Substitutions in a nanobody designed against ribonuclease VapC

The target was ribonuclease VapC from Phycisphaerae, or possibly one domain of it. The site spanned a helix end and its adjoining loop (Cys114 to Gly120), strands carrying Thr6, Arg41, Ile43 and Ala79, and a loop bearing Glu76 and Arg77. All structures and binding effects here were computed, and none has been tested experimentally.

Target sequence: MGKGETLFLDTVALLALVNRDDELHERCERIWREHVADGSRFITSEWVLGEFLGGASRRPLREAACRIVDRLARSERTAIVPASHERWIAAYELFRSRSDKEWSFVDCGSILVCQELGVGQVFTRDRHFVQAGLRVLIE

Starting nanobody: EVKLVESGGGLVQPGGSLRLSCAASGSTSRLYVMGWYRQTPGKQRDLVADIFAYDIRFYGDSVKGRFTISRDNTKNTVYLQMNSLKPEDTAVYYCYGKVSKSPDYWGQGTQVTVSS

Computed backbone of the complex, before any changes:
Amino acid sequence: MGKGETLFLDTVALLALVNRDDELHERCERIWREHVADGSRFITSEWVLGEFLGGASRRPLREAACRIVDRLARSERTAIVPASHERWIAAYELFRSRSDKEWSFVDCGSILVCQELGVGQVFTRDRHFVQAGLRVLIE
Amino acid sequence: EVKLVESGGGLVQPGGSLRLSCAASGSTSRLYVMGWYRQTPGKQRDLVADIFAYDIRFYGDSVKGRFTISRDNTKNTVYLQMNSLKPEDTAVYYCYGKVSKSPDYWGQGTQVTVSS
């Protein structure tokens, strides 16, 4: 077993992975394969998966998105943080208090999960995570 | 600062069981992850198991189904229940802990030897 990292999966990466025509698809596939080969573990949240499924709800992506979610749920290298009312309250307070930022509500939730779990890297291109002190894997 | 102390190692026959403990003391309120790595001479440390908040647990491939990690949050202690031990499980087992923005903390290690 090699040395792996723990990474947070964001919606941007999931949308790129599900859609072969996404401009980031091949790049995200390469990043994914490299981290799997290195023994990395992935964490995401029910909110991110909800956002992902929302963005992939039309044909032809709908079935592929379900396959990705099912694979993540079965994978021994992936964990899905359940939704909780406590995190909803904390995310809303973060959203409300950082009127100087354009972080989405889901971004706020993801930032809190990363803080709670000590995860410093996010599989995304979204610079909002950089503003929150996290490293992003795309670009 | 965080200090990690392992206990429970020893000699056991193949097929046997051991339970390792790792107690954390010091500034433990920000200890996000605790777990176990193991090392044989001349090799890198390999993940055995770790545990995050929300009972999120990860296991190394070679120990899945035989080892179980658990945590007692009231004592800041993690446990590794090791069942069906094999000679290839022989190693020094290190407790580790992660706190934000710090290098990982490591215990001194406890020897586990599986042999007839």

Numbering runs sequentially along each chain, without an antibody scheme. Initially, the binder's Tyr32, Phe52 and Tyr54 surrounded target Leu117, and its Phe58 lay against target Arg41, Arg77 and Thr78. Binder Asp50, Asp61 and Lys64 formed salt bridges with target Arg41, Arg77 and Glu76, respectively. Each variant was built on and compared with the baseline, the best design up to that point.

The binding call for p.Tyr32Ser in CDR1 with p.Tyr54Asn in CDR2 was a predicted gain. Both smaller residues kept only target Leu117, and position 54 gave up hydrogen bonds to target Arg87 and Glu116. Lost contacts do not explain an improvement, though the rings may have crowded this spot. The pair entered the baseline.

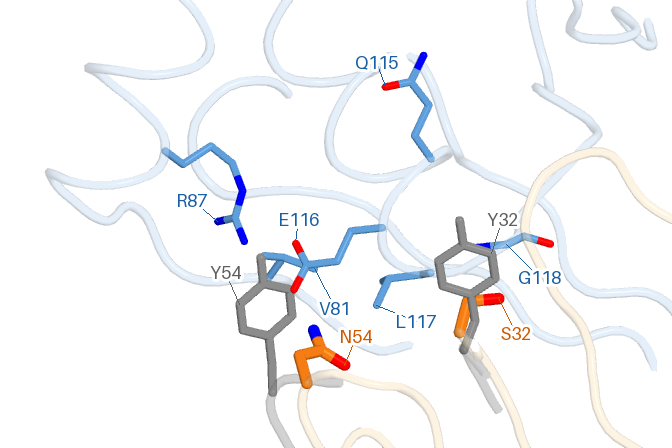
Substitutions p.Tyr32Ser and p.Tyr54Asn near target Arg87, Glu116 and Leu117, with old side chains gray, new ones orange and target residues blue. Here and below, any dashes link polar atoms that lie close in one sampled model; the text goes by what most predictions agree on, which may be fewer bonds.

The model suggested that p.Ser32Thr, p.Val33Ile and p.Ser100Glu together hindered recognition. Thr32 still met target Leu117 and Ile33 only grazed it, while Glu100 in CDR3 lost serine's faint touch on target Gln115. The added bulk bought little, and the set was dropped with no single cause identifiable.

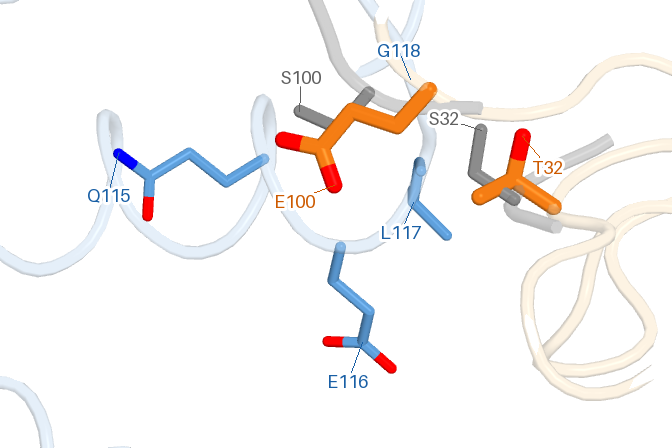
Substitutions p.Ser32Thr and p.Ser100Glu beside target Gln115 to Gly118.

With p.Lys101Tyr in CDR3, the binder was expected to bind more tightly. Lysine had made no stable contact, whereas tyrosine lay across target Cys114, Gln115, Gly118, Val119, Gly120 and Leu134 and hydrogen-bonded to the Gln115 backbone. Glycines leave backbone exposed, which probably suited a flat ring. Binder Ser32 and Ser100 also gained hydrogen bonds to the backbone of target Glu116 and Gln115, respectively. Tyr101 was kept.

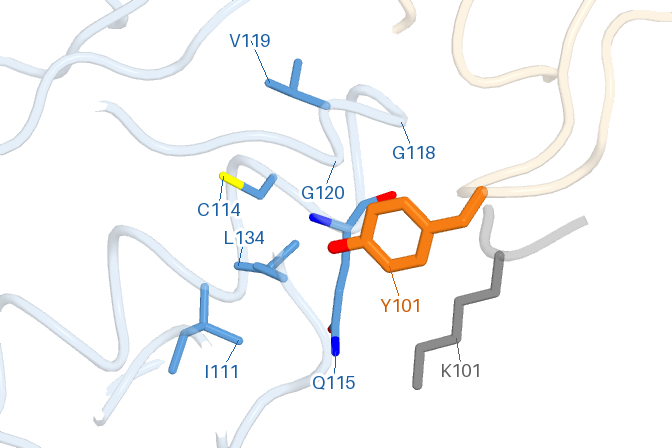
Substitution p.Lys101Tyr with target Cys114, Gln115, Gly118 to Gly120 and Leu134.

For p.Ser32Asn, the computed call was a loss. Asparagine retained serine's contacts, added a hydrogen bond to the target's Gln115 backbone and reached Gly118. However, binder Ser100 lost its own bond to Gln115, so the two may have competed for one partner. The baseline kept Ser32.

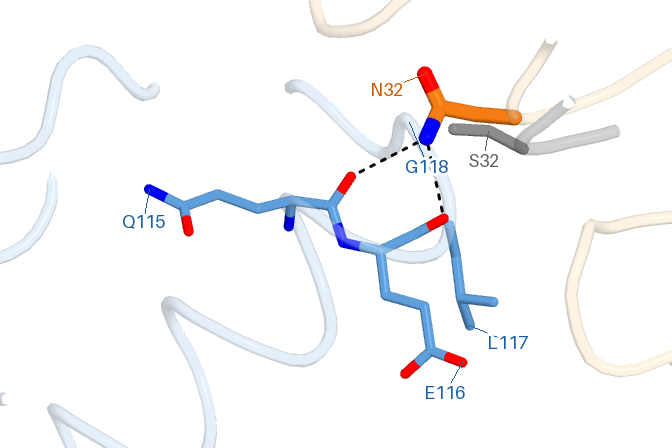
Substitution p.Ser32Asn next to target Gln115 to Gly118.

In the model, p.Asn54Ile left recognition about the same. Isoleucine added target Val81 to the existing Leu117 contact, but this extra nonpolar packing brought no clear benefit, and Asn54 stayed.

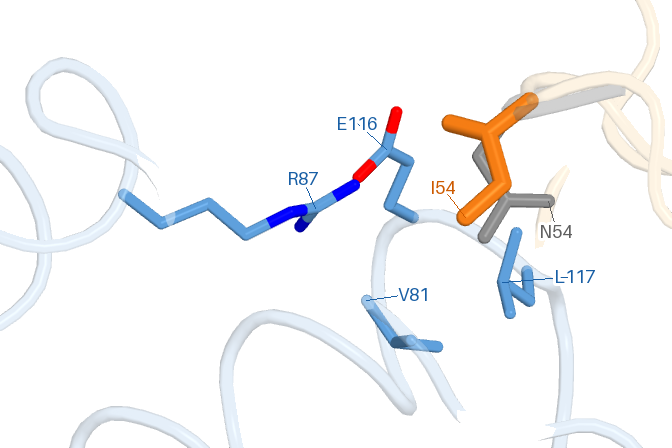
Substitution p.Asn54Ile near target Val81 and Leu117.

With p.Asp50Pro, p.Phe52Tyr and p.Lys98Asp, the binder was expected to bind far less tightly. No reliable binding orientation emerged. Proline could not replace the salt bridge to target Arg41, tyrosine added a hydroxyl where Phe52 had met target Leu117, and position 98, which had brushed target Gly118, reversed its charge. Any of these could have contributed, and all were discarded.

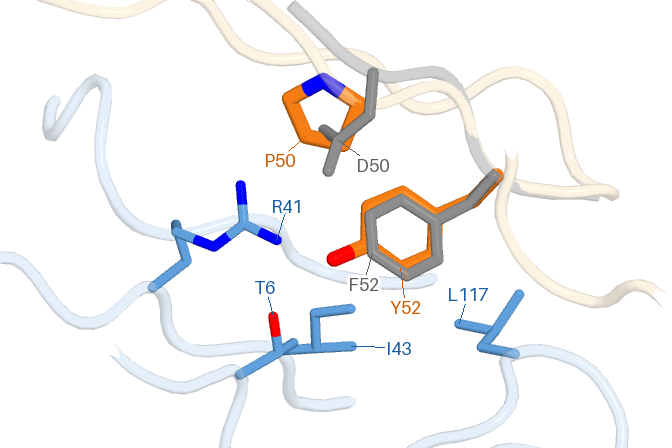
Substitutions p.Asp50Pro and p.Phe52Tyr, overlaid on the baseline pose, near target Thr6, Arg41, Ile43 and Leu117.

The call for p.Ala53Ile in CDR2 was a predicted gain. Alanine had scarcely reached target Glu116 and Leu117, while isoleucine rested against Glu116. Even a charged residue offers methylene groups to pack on, which may explain the benefit. Ile53 joined the baseline.

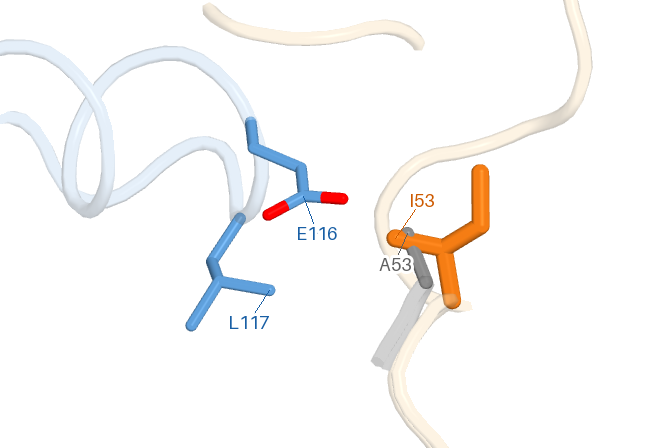
Substitution p.Ala53Ile beside target Glu116 and Leu117.

Modeling suggested that p.Phe52Ile, p.Asn54Met and p.Tyr101Ser severely hindered recognition. The complex could not be placed with confidence. Position 54 had touched target Leu117, and two rings vanished at once: Phe52 from target Ile43 and Leu117, and Tyr101 from the glycine-rich loop. Their loss was a plausible cause, though unproven, and the variant was rejected.

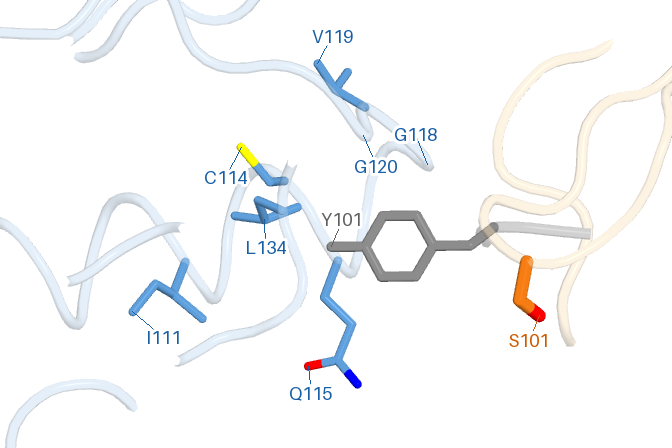
Substitution p.Tyr101Ser, overlaid on the baseline pose, with target Gln115, Gly118 to Gly120 and Leu134.

With p.Ser32Asn, p.Ser100Gly and p.Pro103Leu, the binder was expected to bind more tightly. Asn32 again hydrogen-bonded to the backbone of target Gln115 and Glu116. Gly100 gave up serine's bond to Gln115 and only skimmed target Gly118, and position 103 had no lasting contact before or after. Binder Tyr101 lost target Cys114 and its bond to Gln115. Since Asn32 alone had scored poorly, context apparently mattered. Removing the Ser100 side chain may have made room for it, although Leu103 or the recently added Ile53 could also have helped. All three substitutions were carried forward.

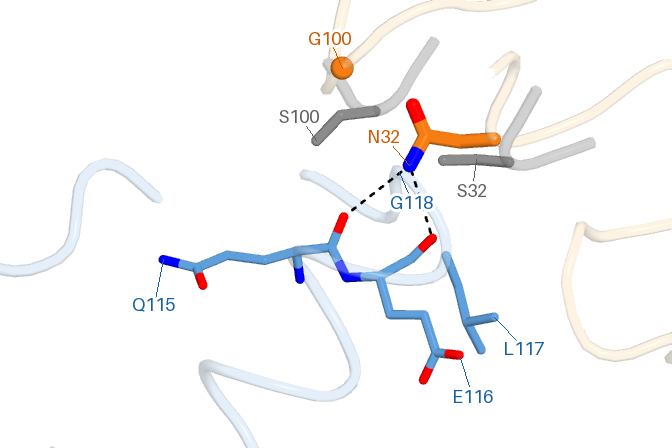
Substitutions p.Ser32Asn and p.Ser100Gly along target Gln115 to Gly118.

The call for p.Asp50Tyr with p.Phe52Met was a large predicted loss. Tyr50 traded the salt bridge with target Arg41 for a hydrogen bond to target Thr6. Met52 kept target Leu117 but lost the ring's contacts with Thr6 and Ile43, and the binder shifted. Charge pairing and packing suffered together, so neither could be singled out, and the baseline stood.

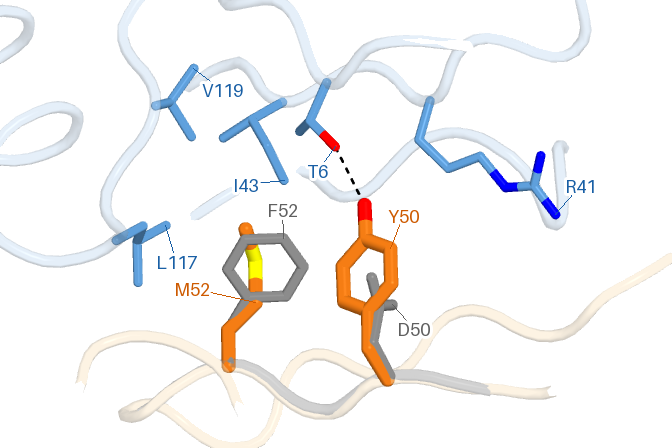
Substitutions p.Asp50Tyr and p.Phe52Met among target Thr6, Arg41, Ile43 and Leu117.

The model indicated that p.Phe58Leu with p.Tyr101Asp strongly hindered recognition. Leu58, in CDR2, kept most of phenylalanine's partners but missed target Ile43. Asp101 touched only target Gly120, and a short, charged side chain seemed a poor cover for that largely nonpolar patch. Binder Lys64 also lost its salt bridge to target Glu76, although binder Tyr59 gained a backbone hydrogen bond there. Neither substitution was kept.

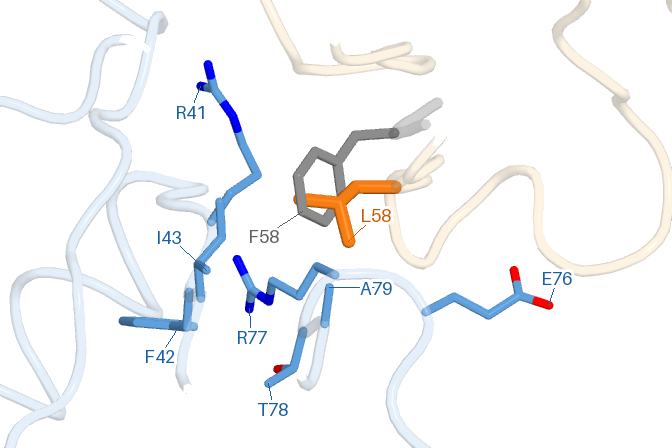
Substitution p.Phe58Leu near target Arg41, Ile43 and Arg77 to Ala79.

With p.Tyr101Phe and p.Ser102Asp, the binder was expected to bind about as tightly as before. Phenylalanine covered tyrosine's patch plus target Cys114, while neither residue at 102 steadily engaged the target. The baseline was unchanged.

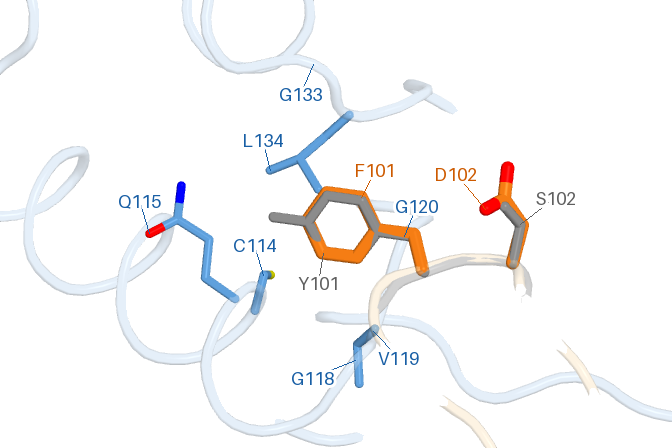
Substitutions p.Tyr101Phe and p.Ser102Asp by target Cys114, Gly118 to Gly120 and Leu134.

For p.Tyr101Phe alone, the computed call was a loss. The ring made the same contacts as in the previous variant, and the baseline tyrosine had no hydrogen bond to the target to lose, so the contacts left this unexplained. Asp102 may have compensated indirectly in the pair. Tyr101 remained.

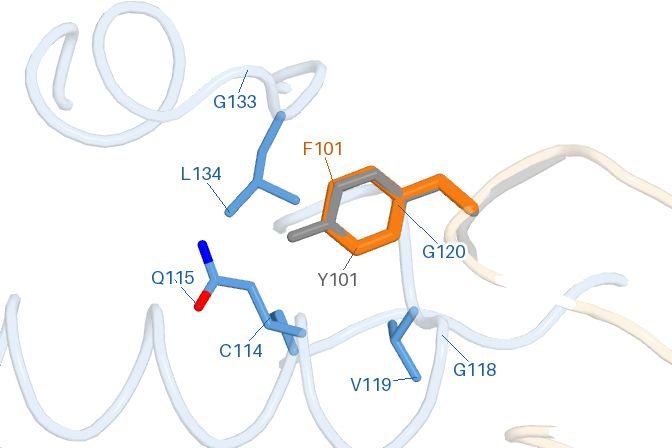
Substitution p.Tyr101Phe with target Cys114, Gln115, Val119 and Leu134.

The model suggested that p.Tyr101Asn greatly hindered recognition. Asparagine reached target Gly118 and Gly120 but lost Gln115, Val119 and Leu134, and binder Phe58 came away from target Ile43. This rejected variant isolated position 101 and pointed to a need for broad nonpolar coverage there.

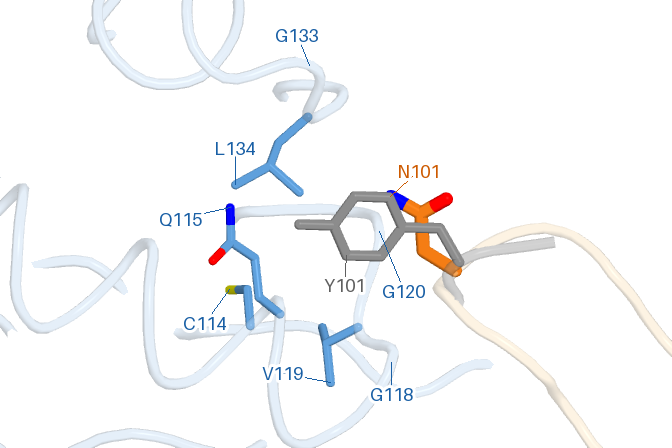
Substitution p.Tyr101Asn near target Gly118 to Gly120 and Leu134.

With p.Phe52Leu and p.Tyr101Phe, the binder was expected to bind much less tightly. No dependable complex was obtained, and the pair was discarded. Phe101 alone had preserved the pose and cost less, which implicated Leu52, at least in this combination. Leucine may have been too small to span target Thr6, Ile43 and Leu117 as the ring had.

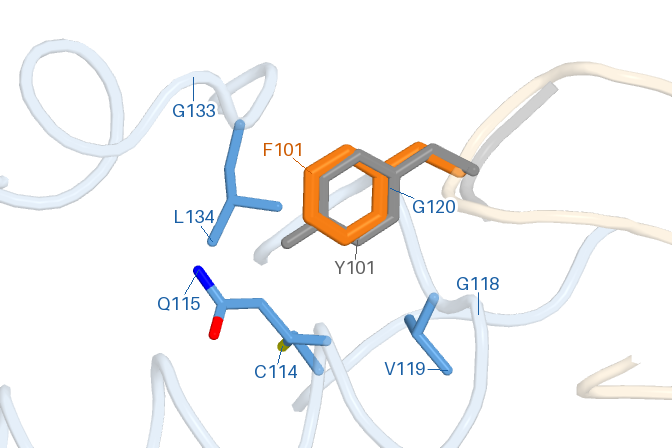
Substitution p.Tyr101Phe, overlaid on the baseline pose, with target Gln115, Gly118 to Gly120 and Leu134.

The call for p.Asn54Val was a large predicted loss. Valine kept target Leu117 and added Glu116, so the contacts offered no explanation. Branching alone was an unlikely reason, because isoleucine had been tolerated on an earlier baseline. Asn54 was retained.

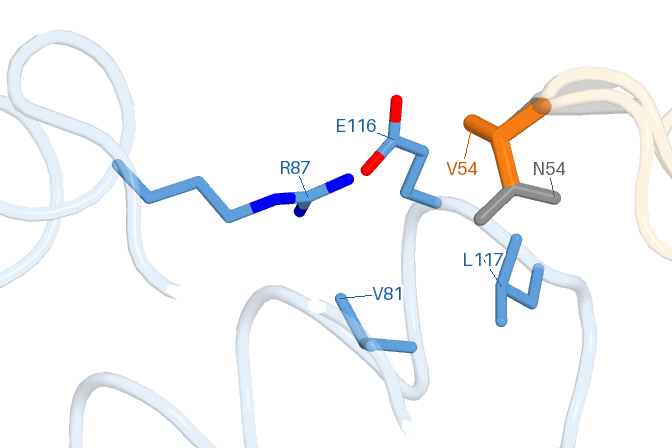
Substitution p.Asn54Val beside target Glu116 and Leu117.

In the model, p.Asp50Ile, p.Asn54Arg and p.Tyr101Val together sharply hindered recognition. Ile50 lost the salt bridge and hardly reached target Arg41. Arg54 left target Leu117 and paired with Glu116, but sat near the like charge of target Arg87. Val101 no longer covered target Gln115 or Gly120, and binder Asn32 lost much of its hold on the helix end. With several possible causes, the set was dropped.

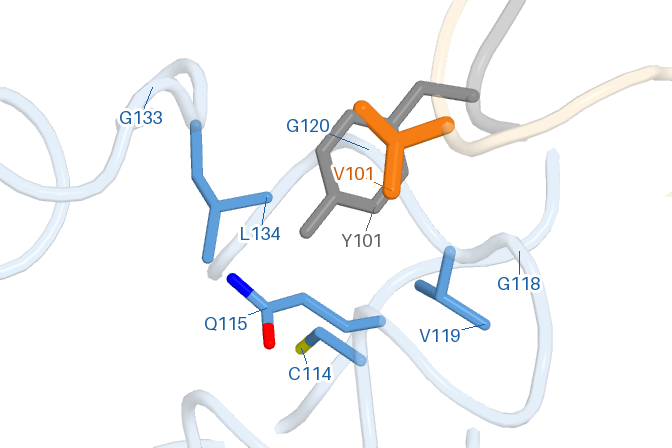
Substitution p.Tyr101Val with target Gly118, Val119, Gly120 and Leu134.

The best design overall carried p.Tyr32Asn, p.Ala53Ile, p.Tyr54Asn, p.Ser100Gly, p.Lys101Tyr and p.Pro103Leu. It had a confidently modeled interface and was predicted to bind far better than the starting nanobody.

Final nanobody: EVKLVESGGGLVQPGGSLRLSCAASGSTSRLNVMGWYRQTPGKQRDLVADIFINDIRFYGDSVKGRFTISRDNTKNTVYLQMNSLKPEDTAVYYCYGKVGYSLDYWGQGTQVTVSS

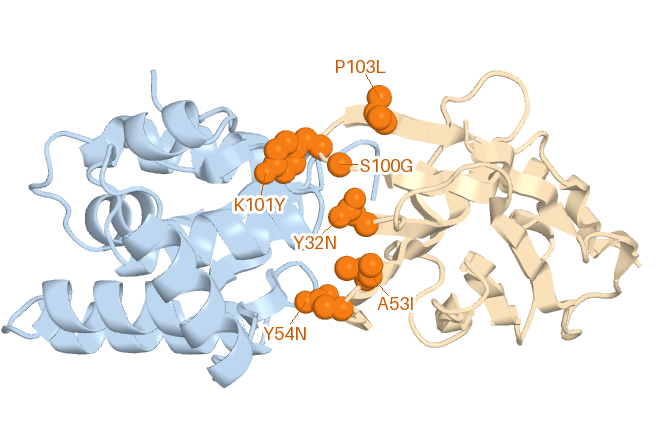
The final complex, with the target pale blue, the binder pale orange and side chains differing from the start as orange spheres.

For this target, the predictions favored a broad aromatic side chain at binder position 101, preferably tyrosine, covering target Gly118 to Gly120 and Leu134. They also favored isoleucine at 53 against target Glu116, and asparagine at 32 bonding to the backbone of the helix end, though only in the design with Gly100 and Leu103. Asparagine suited position 54 beside target Leu117, where extra hydrophobicity gave no predicted advantage.

The preferred design kept Phe52 on target Thr6, Ile43 and Leu117, Phe58 on the strands around target Arg41 and Ala79, and Asp50 paired with Arg41. These were only replaced in combinations, so their individual importance was less certain. The framework salt bridges from Asp61 and Lys64 persisted but were never probed directly. The predictions argued against small side chains at 101, valine at 54 and combinations removing Asp50 or Phe52, and against assuming that added contacts mean tighter binding.